# Fitting an antibody to a helix-turn-helix protein

The target is a bacterial protein containing a helix-turn-helix domain, and the binder is an antibody Fv.

Target sequence: MEVTLLDINMSNINDVERWISLEEIAKHVGCSKDTIRAWIKKGTIPYHKVGRMYKFKISEVDAWIESGQSADADK

Starting antibody: VH: DVQLVESGGGLVQPGGSRKLSCAASGFNYRLFEIHWVRQAPEKGLEWVAYISQDGDEKYYADTVKGRFTISRDNPKNTLFLQMTSLRSEDTAMYYCARAYRGGLYPLGRASVWGAGTTVTVSS VL: DIQLTQSPASLAVSLGQRVTISCRASESVYYNGNNLLQWYQQKPGQPPKLLIYAASRLQSGVPARFSGSGSGTDFSLNIHPVEEDDIAMYFCQQTVRNPLTFGGGTKLEIK

Predicted complex (target, then binder):
């Protein structure tokens, strides 16, 4: 309980890049969750797997999109 | 190869009309806002307009509002600028530029630019 | 509208020297943890090229001798050491509020 409140405060104070969910990265990129899942299946989008969950860093995904690599993945 | 190519420029009389095109290739076009930016001879850069990824939101500089219309055709990877009621002040090199703007980080940075197309408004 | 004032309007320096170009905004360009200010280079006869975004972040492929600093309303582009390839116009841009605006530009020449 107190640890949870400290974790929230530490996140705001430290400005640490958090790992975000598939739903959140889809919203960030401006595409459907199914598009993200297709990119994962092709192994092209940078992701991190934590157990059964896919997690993403905005900075890594943004760099991948800026490079133009996502055009090949989308096909 | 990430590329933007403008076309449709040329000489036009005051009061005339002209439609510019920008063809995109080598990247996932639908993920980007696209801008028109112009530069008059020997002058600085002036933002003209931009259009959202899906084309639903369009924004214009006051100097062109009501005269210019931006649009995009995502299946064809093409951006347009329809210009009407042209004035001598619209004489410029017109650039299209790709701006990535994630929903959590709306920066609008223009990372890739075309080479431009020139519009000259002269009687 | 947010006005961006660049200084100097032009300058000439020797190879290897340090150049500092200033951009001052009439209103803060800070939004949600970032200063929404970019720097562009434009060589003669070419389109602009992005150098710096979010005030201080180096665009991919840009040499580390370019750097950006500042916050709120006062920003600088720094070039050190200056090379012959740096002969260009330099523009700042804010993207925090419509209309998007550019600074007036700074012309860099080599003596």
């Amino acid at each position: 309980m107190e640890v949870t409140l400290l974790d929230i405060n530490m996140s705001n104070i430290n400005d640490v890049e958090r790992w975000i969910s598939l739903e959140e990265i889809a919203k960030h990129v401006g595409c459907s969750k199914d598009t993200i899942r297709a990119w994962i299946k092709k192994g092209t989008i940078p992701y991190h797997k934590v157990g059964r969950m896919y997690k993403f860093k905005i900075s890594e995904v943004d760099a991948w999109i800026e490079s133009g690599q996502s055009a090949d993945a989308d096909k | 190869d990430v590329q933007l190519v403008e076309s449709g420029g040329g000489l036009v009389q005051p009061g005339g009309s002209r439609k510019l095109s920008c063809a995109a290739s080598g990247f996932n076009y639908r993920l980007f806002e696209i801008h028109w930016v112009r530069q008059a001879p020997e002058k600085g850069l002036e933002w003209v307009a931009y259009i959202s990824q899906d084309g639903d939101e369009k924004y214009y500089a006051d100097t062109v509002k009501g005269r210019f219309t931006i649009s995009r055709d995502n299946p064809k990877n093409t951006l347009f600028l329809q210009m009407t009621s042209l004035r001598s002040e619209d004489t410029a090199m017109y650039y299209c530029a790709r701006a990535y703007r994630g929903g959590l980080y709306p920066l609008g940075r223009a990372s890739v630019w075309g080479a431009g197309t020139t519009v000259t408004v002269s009687s | 509208d947010i006005q961006l004032t660049q200084s100097p309007a032009s300058l000439a320096v020797s190879l290897g020297q340090r150049v500092t170009i200033s951009c001052r905004a009439s209103e803060s360009v800070y939004y949600n943890g970032n200063n929404l200010l970019q720097w562009y280079q434009q060589k003669p006869g070419q389109p602009p090229k992005l150098l710096i975004y979010a005030a201080s972040r180096l665009q991919s492929g840009v040499p580390a001798r370019f750097s950006g600093s500042g916050s709120g309303t006062d920003f600088s582009l720094n070039i050190h050491p200056v090379e012959e390839d740096d002969i260009a116009m330099y523009f700042c841009q804010q993207t925090v509020r419509n209309p998007l605006t550019f600074g007036g530009g700074t012309k860099l020449e080599i003596k």

The site is mostly helical. It includes target H28 and V29, a stretch from I58 to A71 bearing acidic D62 and E66, and D74 in the tail. Numbering runs sequentially along each chain, without an antibody numbering scheme.

All structures and binding effects here are computed, and only experiments could confirm them. Each variant is made from, and compared with, the best design so far, called the working design.

## The CDR-H1 and CDR-H3 loops

Heavy-chain G26 grazes target G68. Is G to N at position 26 predicted to outperform the working design? No, they perform alike, so the glycine stays. The asparagine only brushes target G68 and A71, probably too lightly to matter.

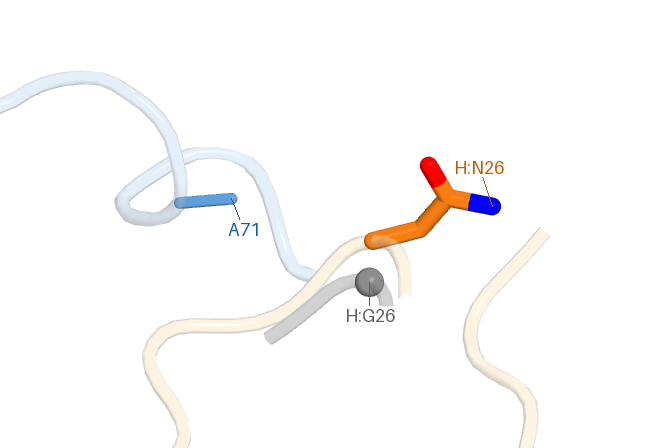
Heavy-chain G to N at position 26 near target A71, with the old side chain gray, the new one orange and target residues blue. These views use one predicted model apiece and draw its polar contacts as dashes; the text follows the consensus of the predictions, so the two can differ.

Heavy-chain Y105 lightly touches target H28. Would Y to F at position 105 bind more weakly or more strongly? Probably neither: the predictions are roughly equal, and the edit is dropped. The phenylalanine makes no steady contact, suggesting the hydroxyl contributes little here.

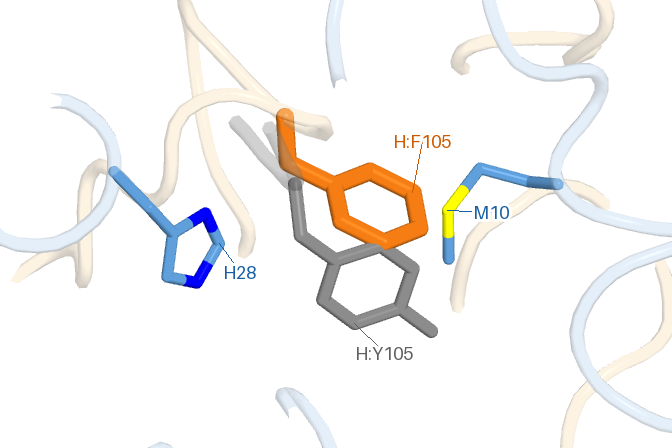
Heavy-chain Y to F at position 105, with target M10 and H28.

Heavy-chain L31 packs against target V29 and I65, while heavy-chain Y100 hydrogen-bonds to target D62 and rests on D62 and I65. Would you regret ordering L to N at position 31 with Y to F at position 100? Probably, as predicted binding gets worse. No reliable pose emerges. Losing either the hydrophobic leucine or the tyrosine hydroxyl could be responsible.

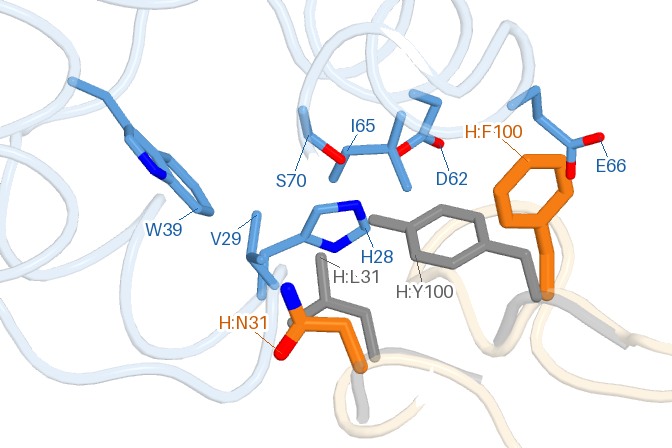
Heavy-chain L to N at position 31 and Y to F at position 100, overlaid on the earlier pose by target V29, D62 and I65.

Heavy-chain N28 lies against target S70, A71 and D74, hydrogen-bonding to the last. Does N to L at position 28 come out ahead? No, predicted binding is similar, and N28 stays. Leucine gives up the hydrogen bond but reaches target W39, perhaps an even trade.

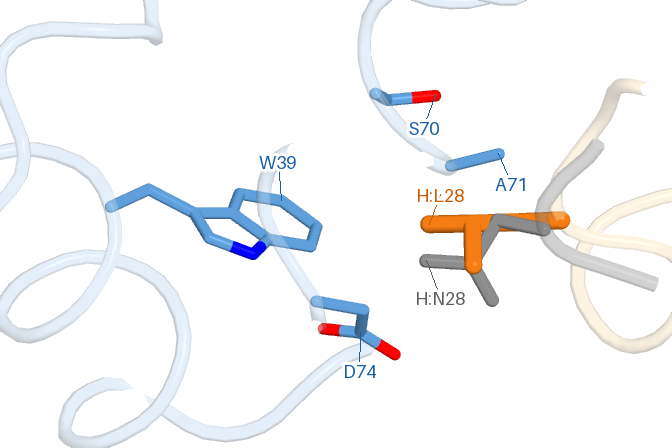
Heavy-chain N to L at position 28, with target W39, S70, A71 and D74.

Heavy-chain Y100 and S111 hydrogen-bond to target D62 and E66, respectively. Would Y to N at position 100 with S to I at position 111 weaken or strengthen binding? Weaken it, the prediction says. The pose is uncertain, but asparagine may be too short for target D62, and isoleucine's side chain cannot hydrogen-bond to E66.

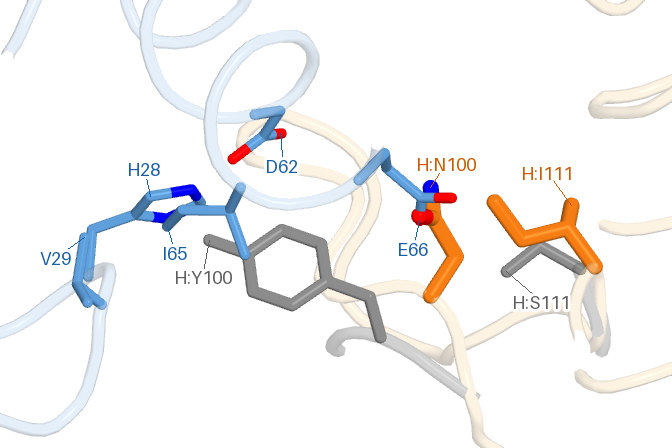
Heavy-chain Y to N at position 100 and S to I at position 111, overlaid on the earlier pose by target D62 and E66.

## The CDR-H3 tip and neighbouring loops

Heavy-chain Y100 meets target D62 and I65, and heavy-chain G103 forms a backbone hydrogen bond with target H28. Would you regret Y to R at position 100 with G to Y at position 103? No, predicted binding improves, and this becomes the working design.

The pose shifts. Arginine forms a salt bridge with target D62 while still lying against I65, and the new tyrosine rests on target K27. Heavy-chain L31 also reaches target W39, though heavy-chain L104 loses target I58 and its hydrogen bond to H28. Charge pairing and added packing may both help.

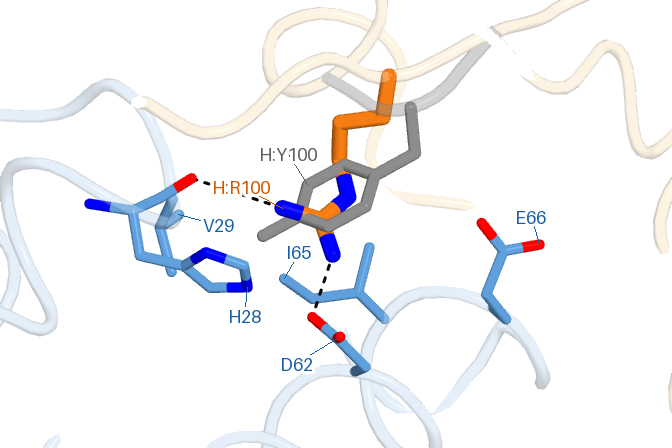
Heavy-chain Y to R at position 100 near target D62 and I65, with the old binder overlaid on the new pose.

Light-chain Y30 and N32 have no steady target contacts. Does Y to N at position 30 with N to D at position 32 outperform the working design? No, the predictions are alike, and neither edit is kept. The aspartate merely grazes target L6, so this loop seems peripheral.

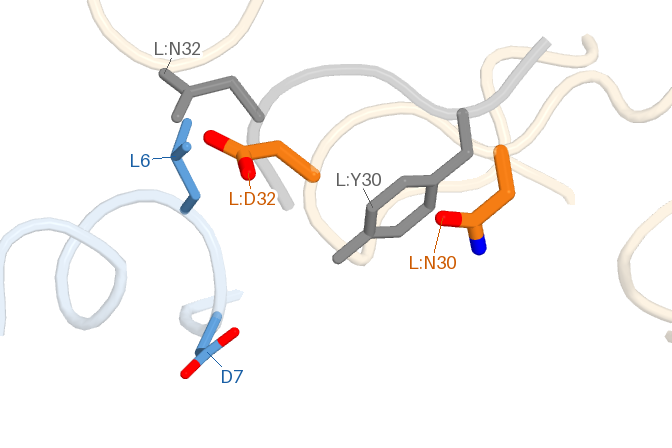
Light-chain Y to N at position 30 and N to D at position 32, with target L6 and D7.

Heavy-chain R30 forms a salt bridge with target D74, and heavy-chain L31 nestles against target V29, W39 and I65. Would R to W at position 30 with L to D at position 31 bind more weakly or more strongly? Much more weakly, by prediction, with no dependable pose. The pair removes a favorable charge and puts an acid at a hydrophobic patch, either of which could be costly.

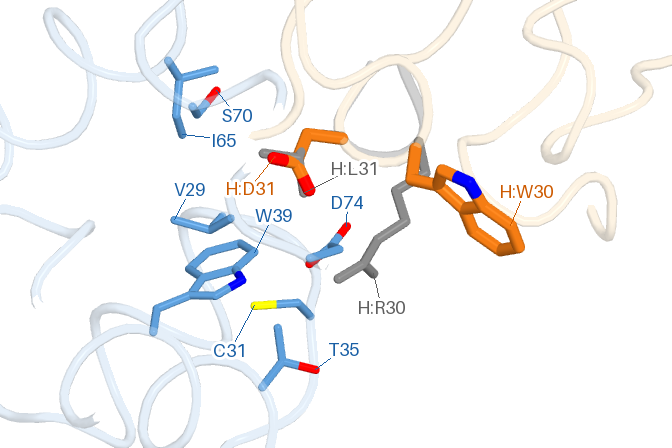
Heavy-chain R to W at position 30 and L to D at position 31, overlaid on the earlier pose by target V29, W39, I65 and D74.

Heavy-chain L104 now rests only on target H28. Would you regret L to Y at position 104? No, predicted binding improves greatly, and the edit is carried forward. Tyrosine spans target E24, H28 and I58, and its backbone hydrogen-bonds to H28. Next door, heavy-chain Y103 gains a hydrogen bond to target K27. The larger ring probably fills this surface better and steadies the loop.

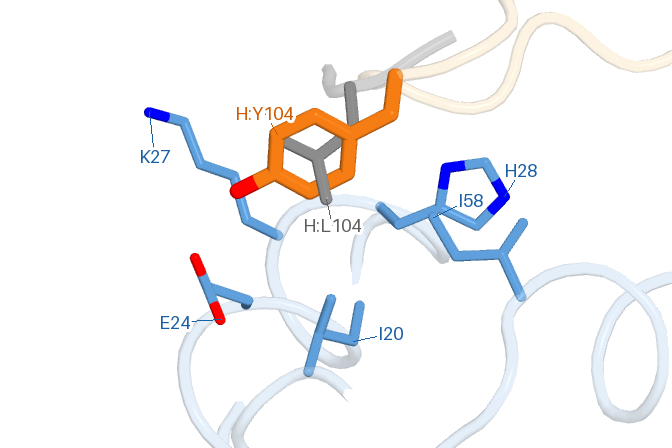
Heavy-chain L to Y at position 104, with target E24, H28 and I58.

## Around target K27, H28 and D74

Heavy-chain N28 hydrogen-bonds to target S70 and D74, while heavy-chain Y103 packs against and hydrogen-bonds to target K27 and H28. Does N to S at position 28 with Y to R at position 103 outperform the working design? No, it is predicted to fall far behind. Serine bonds to target S70 and A71 but misses D74, and arginine keeps only the packing on K27. Since position 28 tolerated leucine earlier, suspicion leans toward the lost tyrosine, though neither edit is tested alone.

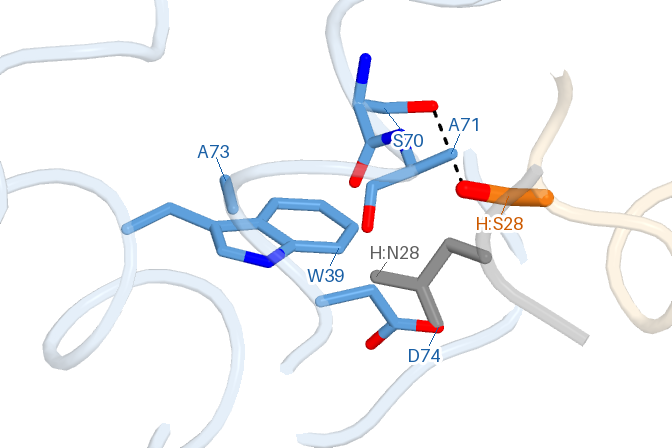
Heavy-chain N to S at position 28, with target S70, A71 and D74.

Heavy-chain Q53 skims target V29 and G30, and heavy-chain Y104 covers target E24, H28 and I58. Would Q to H at position 53 with Y to H at position 104 be weaker or stronger? Far weaker, in the model. The pose shifts, heavy-chain H53 has no steady contact, and heavy-chain H104 holds only target I58. A smaller, more polar ring may not cover enough surface.

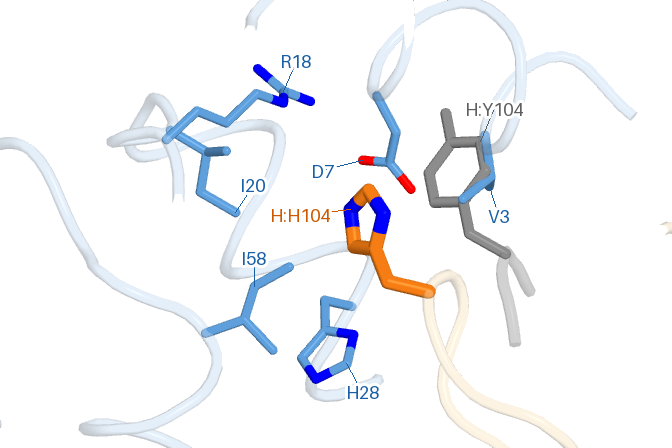
Heavy-chain Y to H at position 104 near target H28 and I58, with the old binder overlaid on the new pose.

Heavy-chain Q53 sits lightly by target V29 and G30, and heavy-chain Y103 grips target K27 and H28. Would you regret Q to Y at position 53 with Y to E at position 103? Probably, since predicted binding is much worse and no clear pose is found. An acid might seem a natural partner for target K27, but may not replace the ring's packing. Bulk at position 53 could also interfere.

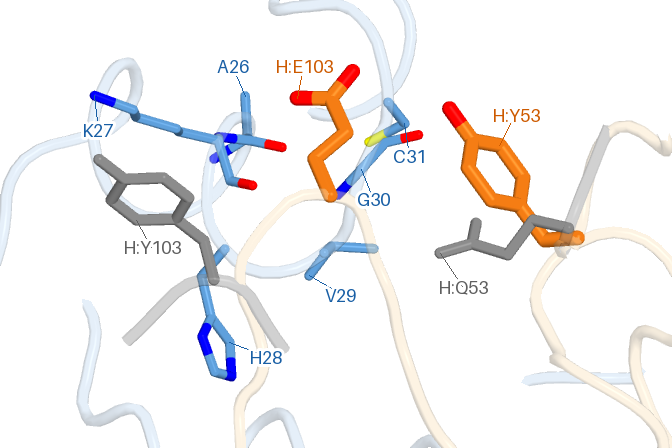
Heavy-chain Q to Y at position 53 and Y to E at position 103, overlaid on the earlier pose by target K27, H28 and V29.

Heavy-chain R30 pairs with target D74. Does R to K at position 30 outperform the working design? No, it is predicted to underperform. Lysine keeps the salt bridge, so the contacts do not explain the loss.

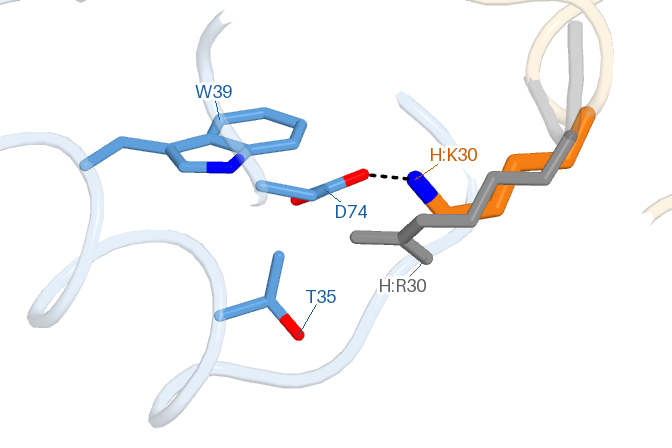
Heavy-chain R to K at position 30, with target T35, W39 and D74.

With heavy-chain Q53 still by target V29 and G30, and heavy-chain Y103 on target K27 and H28, would Q to T at position 53 with Y to D at position 103 weaken or strengthen binding? The prediction is far weaker, without a trustworthy pose. Every charged replacement for heavy-chain Y103 fares badly, which points to the ring's value, although each comes with a second edit.

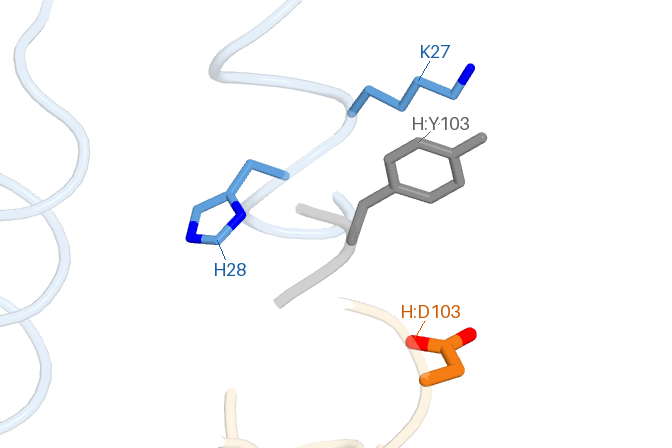
Heavy-chain Y to D at position 103, overlaid on the earlier pose by target K27 and H28.

## Between target H28 and E66

Heavy-chain Y105 now leans on target I58, while heavy-chain L107 has no steady contact. Would you regret Y to T at position 105 with L to Y at position 107? No, predicted binding improves, and both edits enter the working design. Threonine packs against target H28 and hydrogen-bonds to D62, and heavy-chain Y104 extends to target I20. The compact threonine plausibly fits better, but heavy-chain Y107 could help indirectly despite making no steady contact.

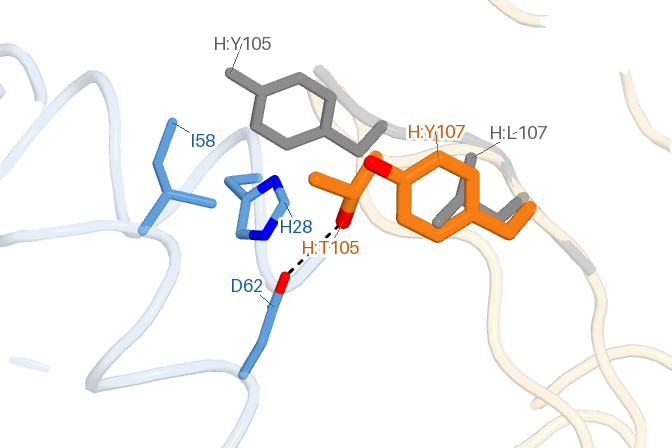
Heavy-chain Y to T at position 105 and L to Y at position 107, with target H28, I58 and D62.

Heavy-chain F32 lies on target I65 and E66, and heavy-chain G102 brushes target H28. Does F to M at position 32 with G to A at position 102 come out ahead? No, its predicted binding is far poorer. Methionine keeps only target I65, and alanine still just brushes H28. Heavy-chain Y103 loses a backbone hydrogen bond and Y104 loses target E24, so the added methyl may disturb the loop, or the missing ring may be the cost.

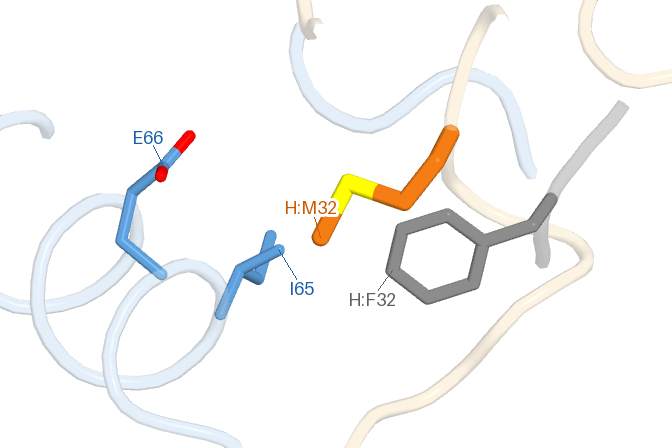
Heavy-chain F to M at position 32, with target I65 and E66.

Heavy-chain Y104 spans target I20, E24, H28 and I58. Would Y to I at position 104 bind more weakly or more strongly? More weakly, the model suggests. Isoleucine keeps target H28 and I58, including the backbone hydrogen bond, but loses I20 and E24. Like leucine and histidine, it seems to lack tyrosine's reach.

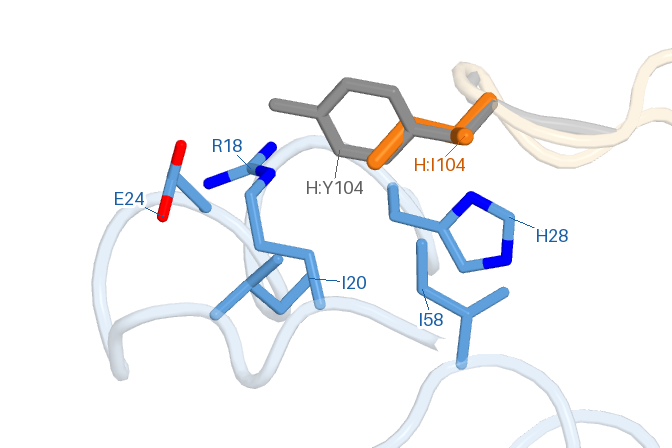
Heavy-chain Y to I at position 104, with target I20, E24, H28 and I58.

Heavy-chain R100 forms a salt bridge with target D62 and lies on I65, while heavy-chain T105 touches target H28 and bonds to D62. Would you regret R to Y at position 100 with T to S at position 105? Probably, as predicted binding drops sharply. Tyrosine packs more widely but offers target D62 only a hydrogen bond, and serine has no steady contact. The lost charge and the lost methyl may each matter.

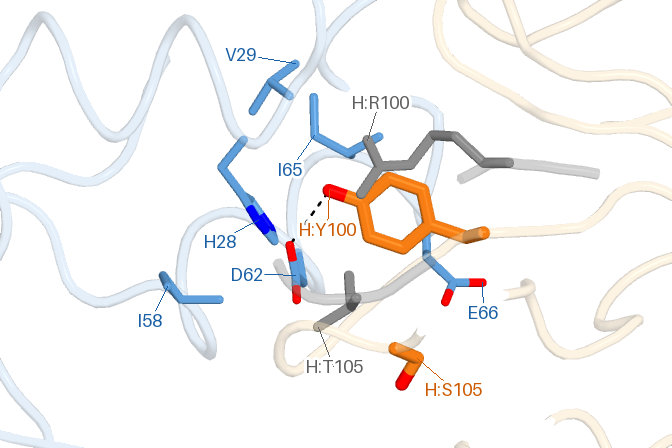
Heavy-chain R to Y at position 100 and T to S at position 105, with target H28, D62 and I65.

## The whole interface

The best design carries five heavy-chain edits: Y to R at position 100, G to Y at 103, L to Y at 104, Y to T at 105 and L to Y at 107. It is predicted to bind far better than the start, with a confidently modelled interface.

Final antibody: VH: DVQLVESGGGLVQPGGSRKLSCAASGFNYRLFEIHWVRQAPEKGLEWVAYISQDGDEKYYADTVKGRFTISRDNPKNTLFLQMTSLRSEDTAMYYCARARRGYYTPYGRASVWGAGTTVTVSS VL: DIQLTQSPASLAVSLGQRVTISCRASESVYYNGNNLLQWYQQKPGQPPKLLIYAASRLQSGVPARFSGSGSGTDFSLNIHPVEEDDIAMYFCQQTVRNPLTFGGGTKLEIK

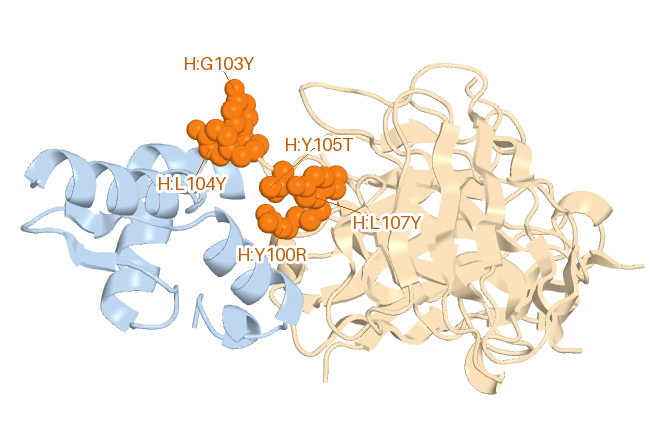
The final complex, with the target pale blue, the binder pale orange and side chains that differ from the start as orange spheres.

The predictions favor arginines facing the target's acids: heavy-chain R30 at D74, R100 at D62, and R98 and R109 at E66, although these last two are never varied. Heavy-chain T105 and S111 add hydrogen bonds to target D62 and E66.

They also favor tyrosines around target H28. The clearest evidence is for heavy-chain Y104, which covers target I20, E24, H28 and I58, while paired edits support heavy-chain Y103 against target K27. Hydrophobic heavy-chain L31 and F32 appear to suit target W39 and I65.

The changes to avoid, by these predictions, are smaller side chains at heavy-chain position 104, lysine at 30 and, less certainly, charge at 103 or polar residues at 31. The edits tried at heavy-chain position 26 and light-chain positions 30 and 32 offer no predicted gain.